Side-chain swaps in a nanobody designed against HigA

The target is a bacterial HigA family addiction module antidote protein: MSKRERVPVLPGEVLFSEFMEPFGLSQNALGRAIKVPPIRIHEIVRGKRALTPDTALRLSKFFCTTAEFWLGLQTGYDLGVAKNGLGVVLDDIKPLPGAVERLKKGVPSAHANDGTDVASHRRLKSKQAA

The starting nanobody, numbered sequentially along its chain: QVQLQESGGGLVQAGGSLRLSCAASGRSLSEFAVAWFRQTPGKEREFVAAISRIYGGTLYADSVKGRLTISRGNAKNTVSLQMNVLKPDDTAVYYCAALEKGGGGKYQYWGQGTQVTVSS

Computed backbone of the complex, before any changes:
């Protein structure tokens, strides 16, 4: 079960490698630009601090992204960590009888689909993230 | 471990266009952020444009905003710099550079450069 052992991608790693390194932004410069102490940026990049809605809004303004982009990264990370920590515990949870059918109809429409993309979030990545 | 080769430079009249290309061998450019720099004799190398590794975000120097466009050519393992409305001040040797994830913002791999000359 290799997925249990995957290291989730840190939001700070994305911030650093996609938005800071290519553009030559130091942690101090970014902190000044979004009006936060540089230690906040440092801790986010190092994975010692969560990327909160406050930080997401500031980053979205500066980088011209959505705040949801940043929070999606944090949510994806948190979900990955939780899945690794729960491991096989989730396998012992049985679906509510009939719930799979409801989830297939969970997208608001007159004609529900088979539910191949039910409640799951699509992570913002690659060209789709723009 | 990745080799970069620029092409597309040359002589062009002011107001004209050129398209520079940066081709990579050895590794895929999808592994790197890619930037263009330029240098005129007697001056420091100047940042021109960059494109990020995964999300394709771009940044341009103020002196070239609205005239130059950086883009990836996924099928050809290339990155291009479309240069429009060229000015004599754009005359320089243009370098392609690649930044490996975690490289600290210091571009590690460089091409040999291609000369762009804009006549008035």
């Amino acid at each position: 079960m290799s997925k249990r052992e995957r290291v989730p991608v840190l939001p700070g790693e994305v911030l650093f490698s996609e938005f800071m390194e290519p553009f030559g932004l130091s942690q101090n410069a970014l902190g000044r630009a979004i009006k936060v102490p540089p230690i906040r940026i440092h801790e986010i990049v190092r994975g010692k601090r969560a990327l909160t809605p406050d930080t997401a809004l500031r980053l979205s303004k500066f980088f011209c992204t959505t705040a949801e982009f940043w929070l999606g990264l944090q949510t994806g990370y948190d979900l990955g960590v939780a899945k690794n920590g729960l491991g096989v515990v989730l396998d012992d949870i049985k679906p509510l009888p009939g719930a799979v059918e409801r989830l297939k109809k969970g997208v608001p429409s007159a004609h529900a689909n088979d539910g191949t993309d039910v409640a799951s979030h699509r992570r913002l990545k690659s060209k789709q993230a723009a | 471990q990745v080799q970069l080769q620029e092409s597309g430079g040359g002589l062009v009249q002011a107001g004209g266009s050129l398209r520079l290309s940066c081709a990579a061998s050895g590794r895929s450019l999808s592994e790197f952020a890619v930037a263009w720099f330029r240098q005129t004799p007697g001056k420091e190398r100047e940042f021109v444009a960059a494109i990020s590794r995964i999300y394709g975000g771009t940044l341009y120097a103020d002196s070239v905003k609205g005239r130059l466009t950086i883009s990836r050519g996924n099928a050809k393992n290339t990155v291009s710099l479309q240069m429009n409305v060229l000015k004599p001040d754009d005359t320089a040797v243009y370098y392609c550079a690649a930044l490996e994830k975690g490289g600290g913002g210091k571009y590690q791999y460089w091409g040999q450069g291609t000369q762009v000359t804009v006549s008035s």

All structures and binding outcomes here are computer predictions, based on how a model rates the interface, and none is measured.

What happens when the nanobody takes I54S+G104S, in CDR2 and CDR3?

Result: The variant scores below the template, meaning the best design so far, here the starting one. I54 packs against the target's E18 and hydrogen bonds to it through its backbone, while G104 makes a backbone hydrogen bond to the target's E21. The model cannot place the variant reliably. Serine offers less packing surface than isoleucine and less flexibility than glycine, so either swap could be responsible.

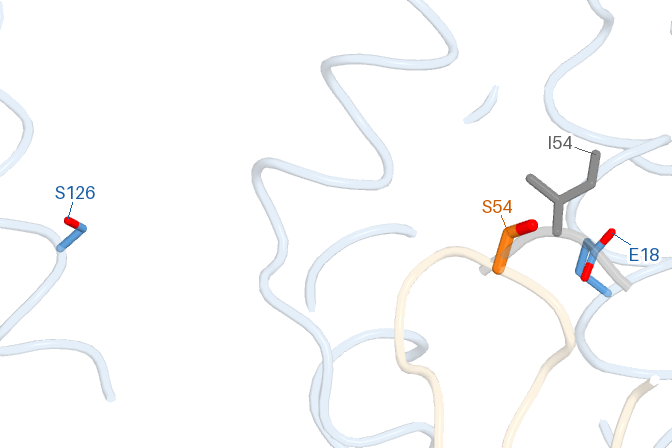
I54S near the target's E18 and S126, with the old side chain in gray, the new one in orange and target residues in blue. The close-ups each come from a single predicted structure, whose polar contacts are dashed; the discussion ignores those that don't recur across predictions.

How does A33W, in CDR1, fare?

Result: It scores far below the template. The methyl group of A33 rests on the target's P22, and with tryptophan there, no dependable binding arrangement emerges. The likely reading is that this spot has too little room for a double ring.

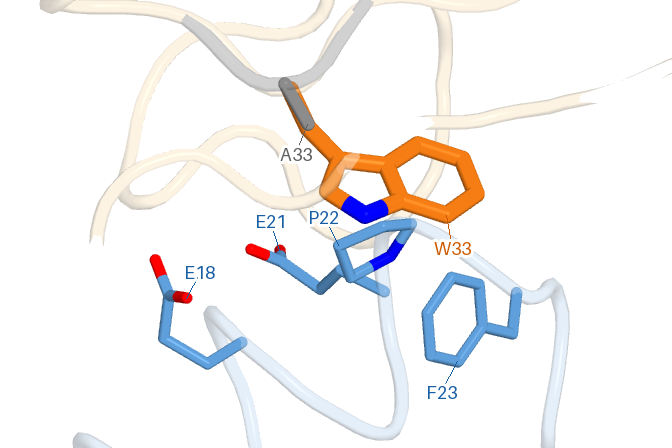
A33W with the target's E18, E21, P22 and F23.

What about A33N+G105K, in CDR1 and CDR3?

Result: This pair also scores far below the template. Asparagine puts a polar amide where alanine meets the target's nonpolar P22, and lysine replaces a glycine that only grazes the target's E21. Opposite charges might attract there, but the variant's placement is too uncertain to show it. Either swap may cause the loss, though neither replacement tried for A33 argues for giving up alanine.

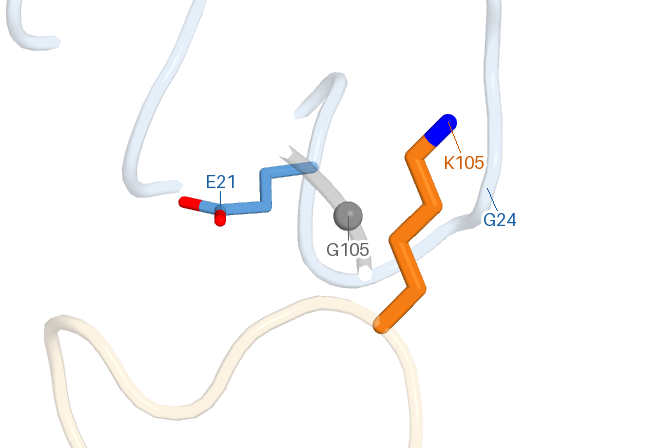
G105K beside the target's E21 and G24.

What does Y55D+G103V, in CDR2 and CDR3, do?

Result: The variant falls far below the template. Y55 lies against the target's V14, E18 and F69, with a backbone hydrogen bond to E18, and G103 bonds through its backbone to the target's E21. The new complex has no trustworthy geometry. Aspartate may be too short to replace the ring's packing, or branched valine may strain the glycine-rich loop.

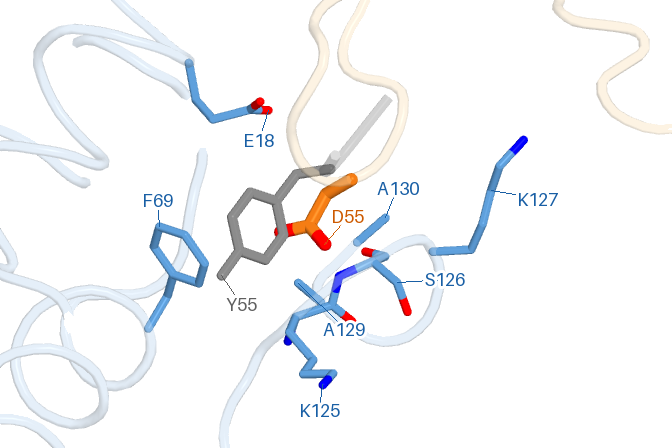
Y55D with target residues including E18 and F69.

How does L99F, in CDR3, compare?

Result: It scores far above the template and takes its place. L99 packs on the target's E21 alone, whereas F99 covers both E21 and P22. A flat aromatic ring suits proline's nonpolar face, which plausibly explains the gain. The nanobody also shifts: its S52, I54 and Y55 pick up the target's F19, F69 and T65, respectively. In exchange, the target's E18 loses its packing with S52 and its hydrogen bonds to the backbone of R53 and I54.

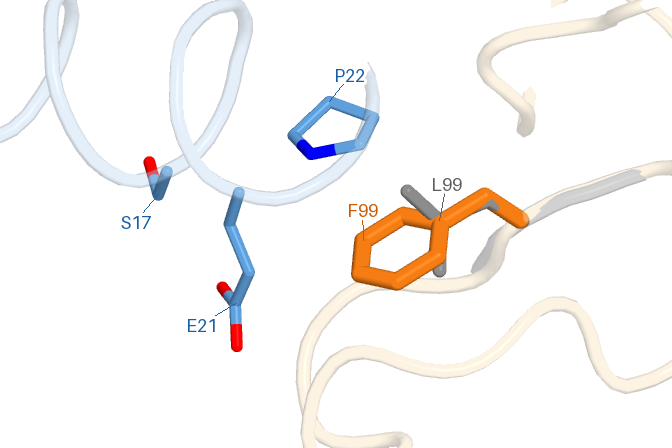
L99F with the target's S17, E21 and P22.

What comes of R53E+Y55R, both in CDR2?

Result: The score lands far below the template's. R53 forms a salt bridge with the target's E18, while Y55 now packs on the target's T65, T66 and F69 and hydrogen bonds to T66. The variant cannot be positioned with confidence. Turning an attractive charge pair into two neighboring acids is a plausible cause, but the arginine at 55 may contribute too.

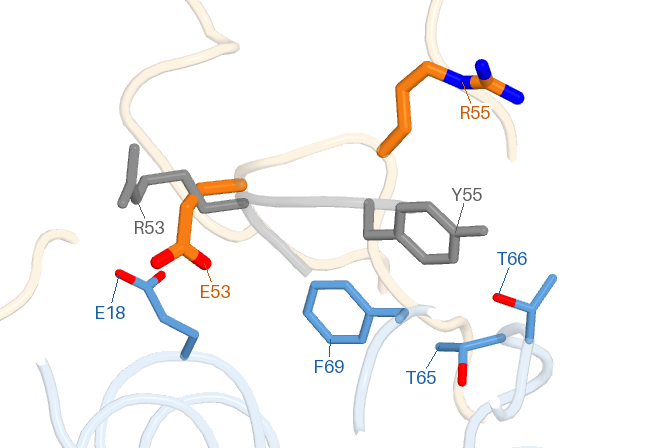
R53E+Y55R with the target's E18, T65, T66 and F69.

And S52D+K101E, in CDR2 and CDR3?

Result: Together they score far below the template. S52 sits against the target's F19 and K101 against its S17, and the model finds no convincing complex once they are replaced. Both swaps bring negative charge toward a helix that already carries E13, E18 and E21. Repulsion is a reasonable guess, as is the cost of burying aspartate beside a phenyl ring.

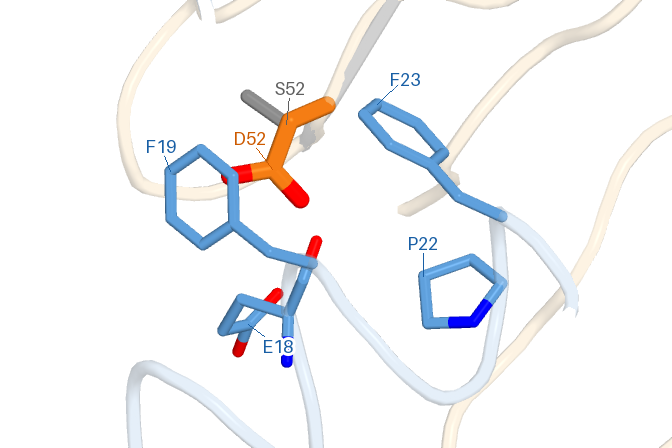
S52D with the target's E18, F19, P22 and F23.

Where does I51L+F99I, in CDR2 and CDR3, leave the design?

Result: It scores below the template. Position 51 only brushes the target's F23 with either side chain. I99 keeps the contact with the target's P22 but loses E21, while the nanobody's K101 gains packing on the target's E18. The result fits the idea that a ring spans E21 and P22 better than an aliphatic side chain, although I51L is not tested separately.

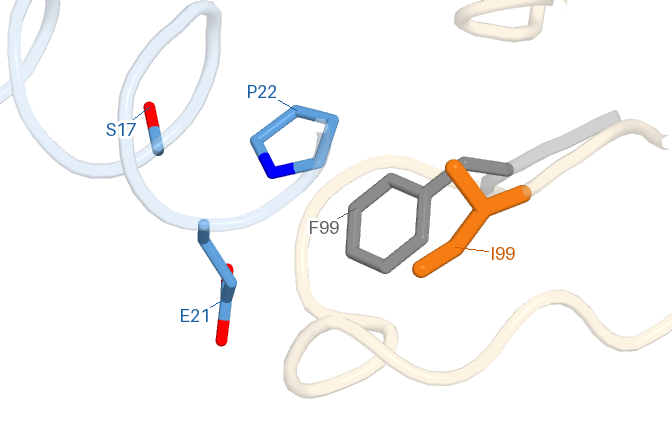
F99I with the target's S17, E21 and P22.

What is the effect of G57Q, in CDR2?

Result: This swap scores below the template. G57 makes only glancing contact with the target's F19, F23, F63 and T65. Glutamine packs on F19 and F23 and hydrogen bonds to the backbone of F63. Nearby, the nanobody's S52 leaves F19 for the target's E18, and R53 trades its salt bridge and packing with E18 for a backbone hydrogen bond. The long polar side chain seems to disturb its neighbors more than its own contacts repay.

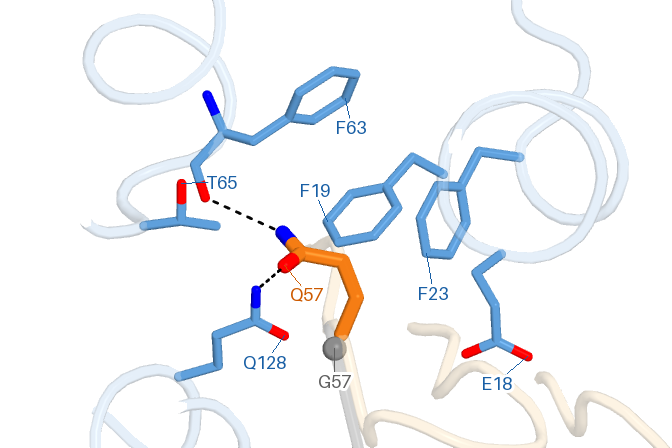
G57Q with target residues including E18, F19, F23 and F63.

How does the design respond to L59V+Y107W, in CDR2 and CDR3?

Result: The variant scores far below the template. L59 packs on the target's F23 and F62, but the shorter valine meets F19 instead. W107 preserves tyrosine's packing and hydrogen bond to the target's P22 and adds F23. The nanobody moves, gaining some contacts but pulling A33 off P22 and I54 off the target's E18 and F69. Either change in size could have upset the fit.

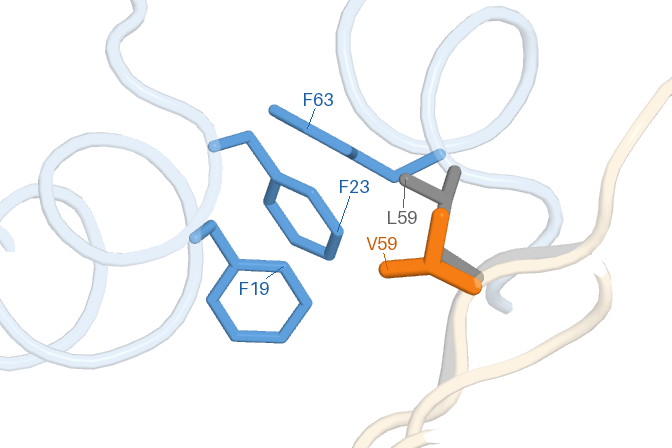
L59V with the target's F19, F23 and F63.

What happens with Y55F, in CDR2?

Result: It scores about level with the template, which stays. Phenylalanine keeps the packing on the target's T65, T66 and F69 and gives up the hydrogen bond to T66. That bond appears to add little to predicted binding.

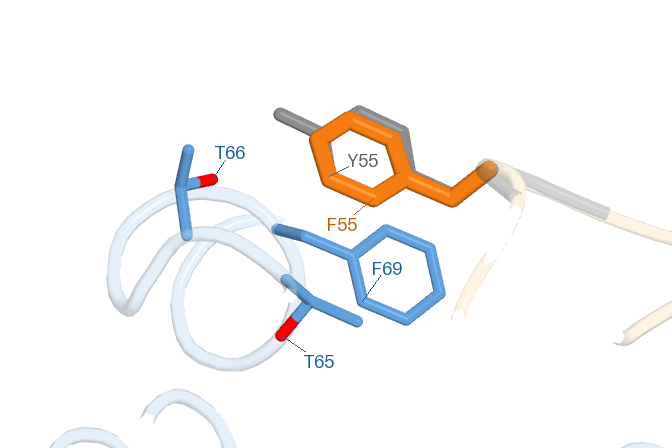
Y55F with the target's T65, T66 and F69.

What about I54L+Y55E, neighbors in CDR2?

Result: The pair scores above the template and is carried forward. Like isoleucine, L54 packs on the target's E18 and F69. E55 retains tyrosine's packing on the target's T65 and F69 and a hydrogen bond to T66, though it no longer packs on T66. Such similar contacts do not explain the gain, and neither swap can claim it alone. Position 55 evidently can do without a ring and, in this setting, accepts an acid.

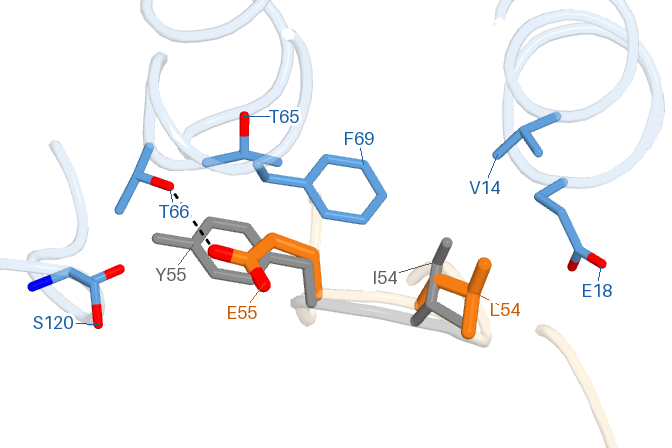
I54L+Y55E with target residues including E18, T65, T66 and F69.

How does L59M, in CDR2, perform?

Result: Its score is about the same as the template's, so the swap is not kept. Leucine and methionine both pack on the target's F23, L25 and F62. This greasy patch seems equally suited to either nonpolar side chain.

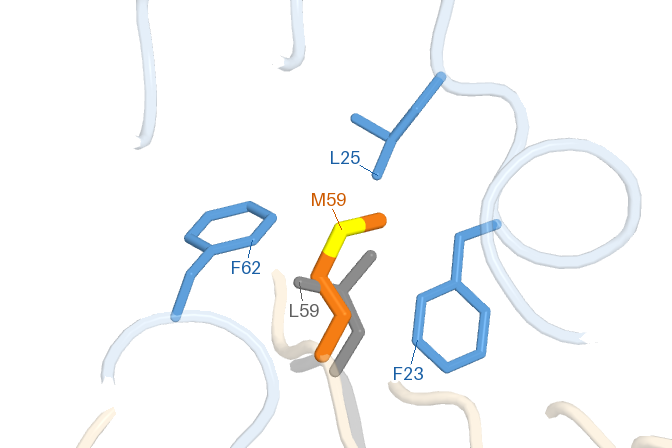
L59M with the target's F23, L25 and F62.

What follows from T58V+Y107V, in CDR2 and CDR3?

Result: The design drops far below the template. V58 keeps threonine's backbone-to-backbone hydrogen bond with the target's F63 and adds packing on C64. V107 has no stable contact with the target, where tyrosine both packs on P22 and bonds to its backbone. As the nanobody shifts, L54 gains the target's F19, but S52, F99 and K101 lose the target's F23, E21 and S17, respectively. The missing tyrosine is the likelier cause, though this pair cannot establish that.

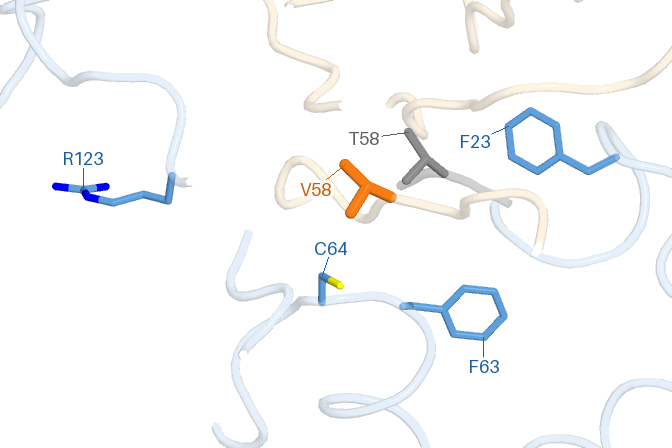
T58V with the target's F23, F63, C64 and R123.

What does Y107F, in CDR3, do by itself?

Result: It scores far below the template. The ring still packs on the target's P22, but without the hydroxyl it cannot hydrogen bond to that residue's backbone. Since only an oxygen is removed, this bond probably matters a great deal to predicted binding. The same swap costs almost nothing at position 55, so a hydroxyl's value depends on its site.

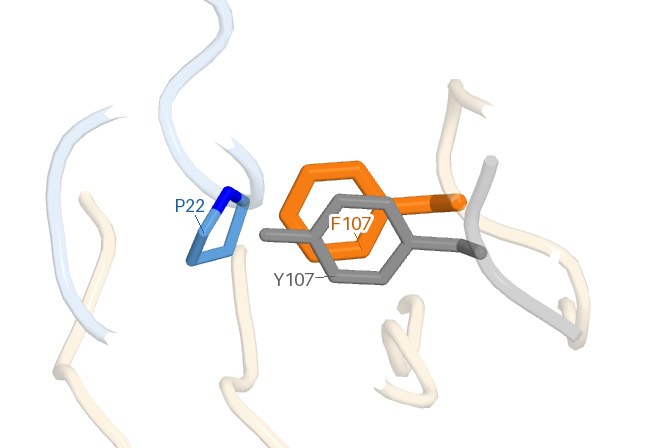
Y107F against the target's P22.

How does G57A+L59M, both in CDR2, turn out?

Result: This variant scores above the template and replaces it. Where glycine only skims the surface, A57 packs on the target's F19, F23 and F63. M59 holds the target's F23 and L25 but loses F62. The nanobody resettles, with L54 reaching the target's F19 and the backbone of G105 bonding to its E21, while the hydrogen bonds from E55 to T66 and T58 to F63 disappear. Because L59M alone changes little, alanine probably drives the gain, its methyl fitting among the aromatic rings better than glutamine's long polar chain.

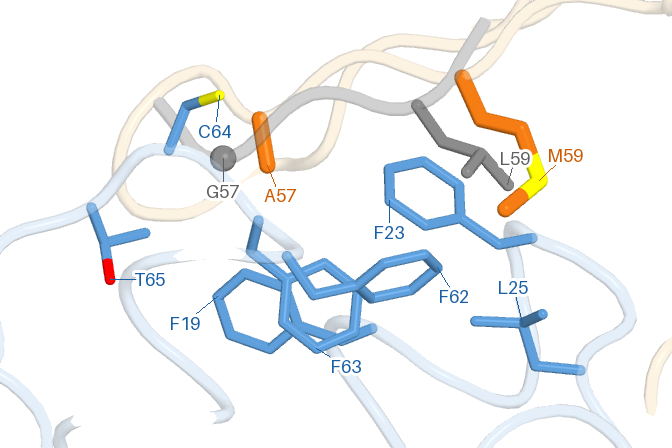
G57A+L59M with target residues including F19, F23, L25, F62 and F63.

The best design overall carries I54L+Y55E+G57A+L59M+L99F and scores far above the start, with a confidently predicted interface: QVQLQESGGGLVQAGGSLRLSCAASGRSLSEFAVAWFRQTPGKEREFVAAISRLEGATMYADSVKGRLTISRGNAKNTVSLQMNVLKPDDTAVYYCAAFEKGGGGKYQYWGQGTQVTVSS

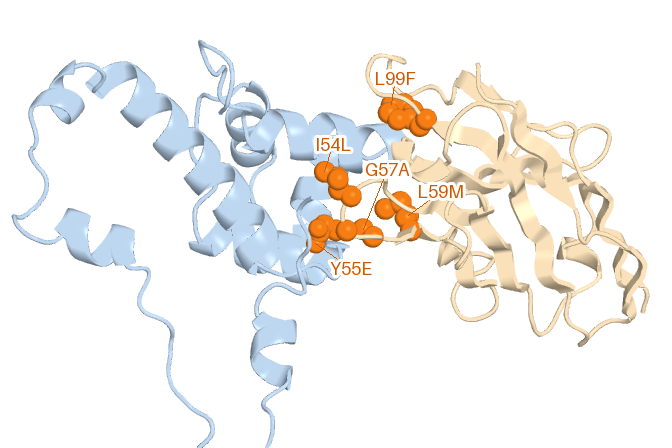
The whole final complex, with the target in pale blue, the nanobody in pale orange and the side chains that differ from the start as orange spheres.

What, then, does this target want from a binder?

The predictions favor close packing around the target's P22. The nanobody supplies it with a small alanine at 33, a phenylalanine at 99 that also covers the target's E21, and a tyrosine at 107 whose hydroxyl bonds to the backbone of P22.

Against the target's F19, F23, L25, F63 and F69, they favor mostly nonpolar side chains of the right size: small A50, S52 and A57, leucine at 54, and leucine or methionine at 59. Position 55 is more tolerant, accepting tyrosine, phenylalanine or, alongside L54, glutamate. The target's acidic helix is met by positive charges, with the nanobody's R53 pairing with E18 and its K101 with E13.

The predictions argue against bulk at 33, glutamine at 57 and loss of the hydroxyl at 107. With less certainty, since these swaps come in pairs, they also disfavor acids at 52, 53 and 101 and replacing the CDR3 glycines at 103 to 105.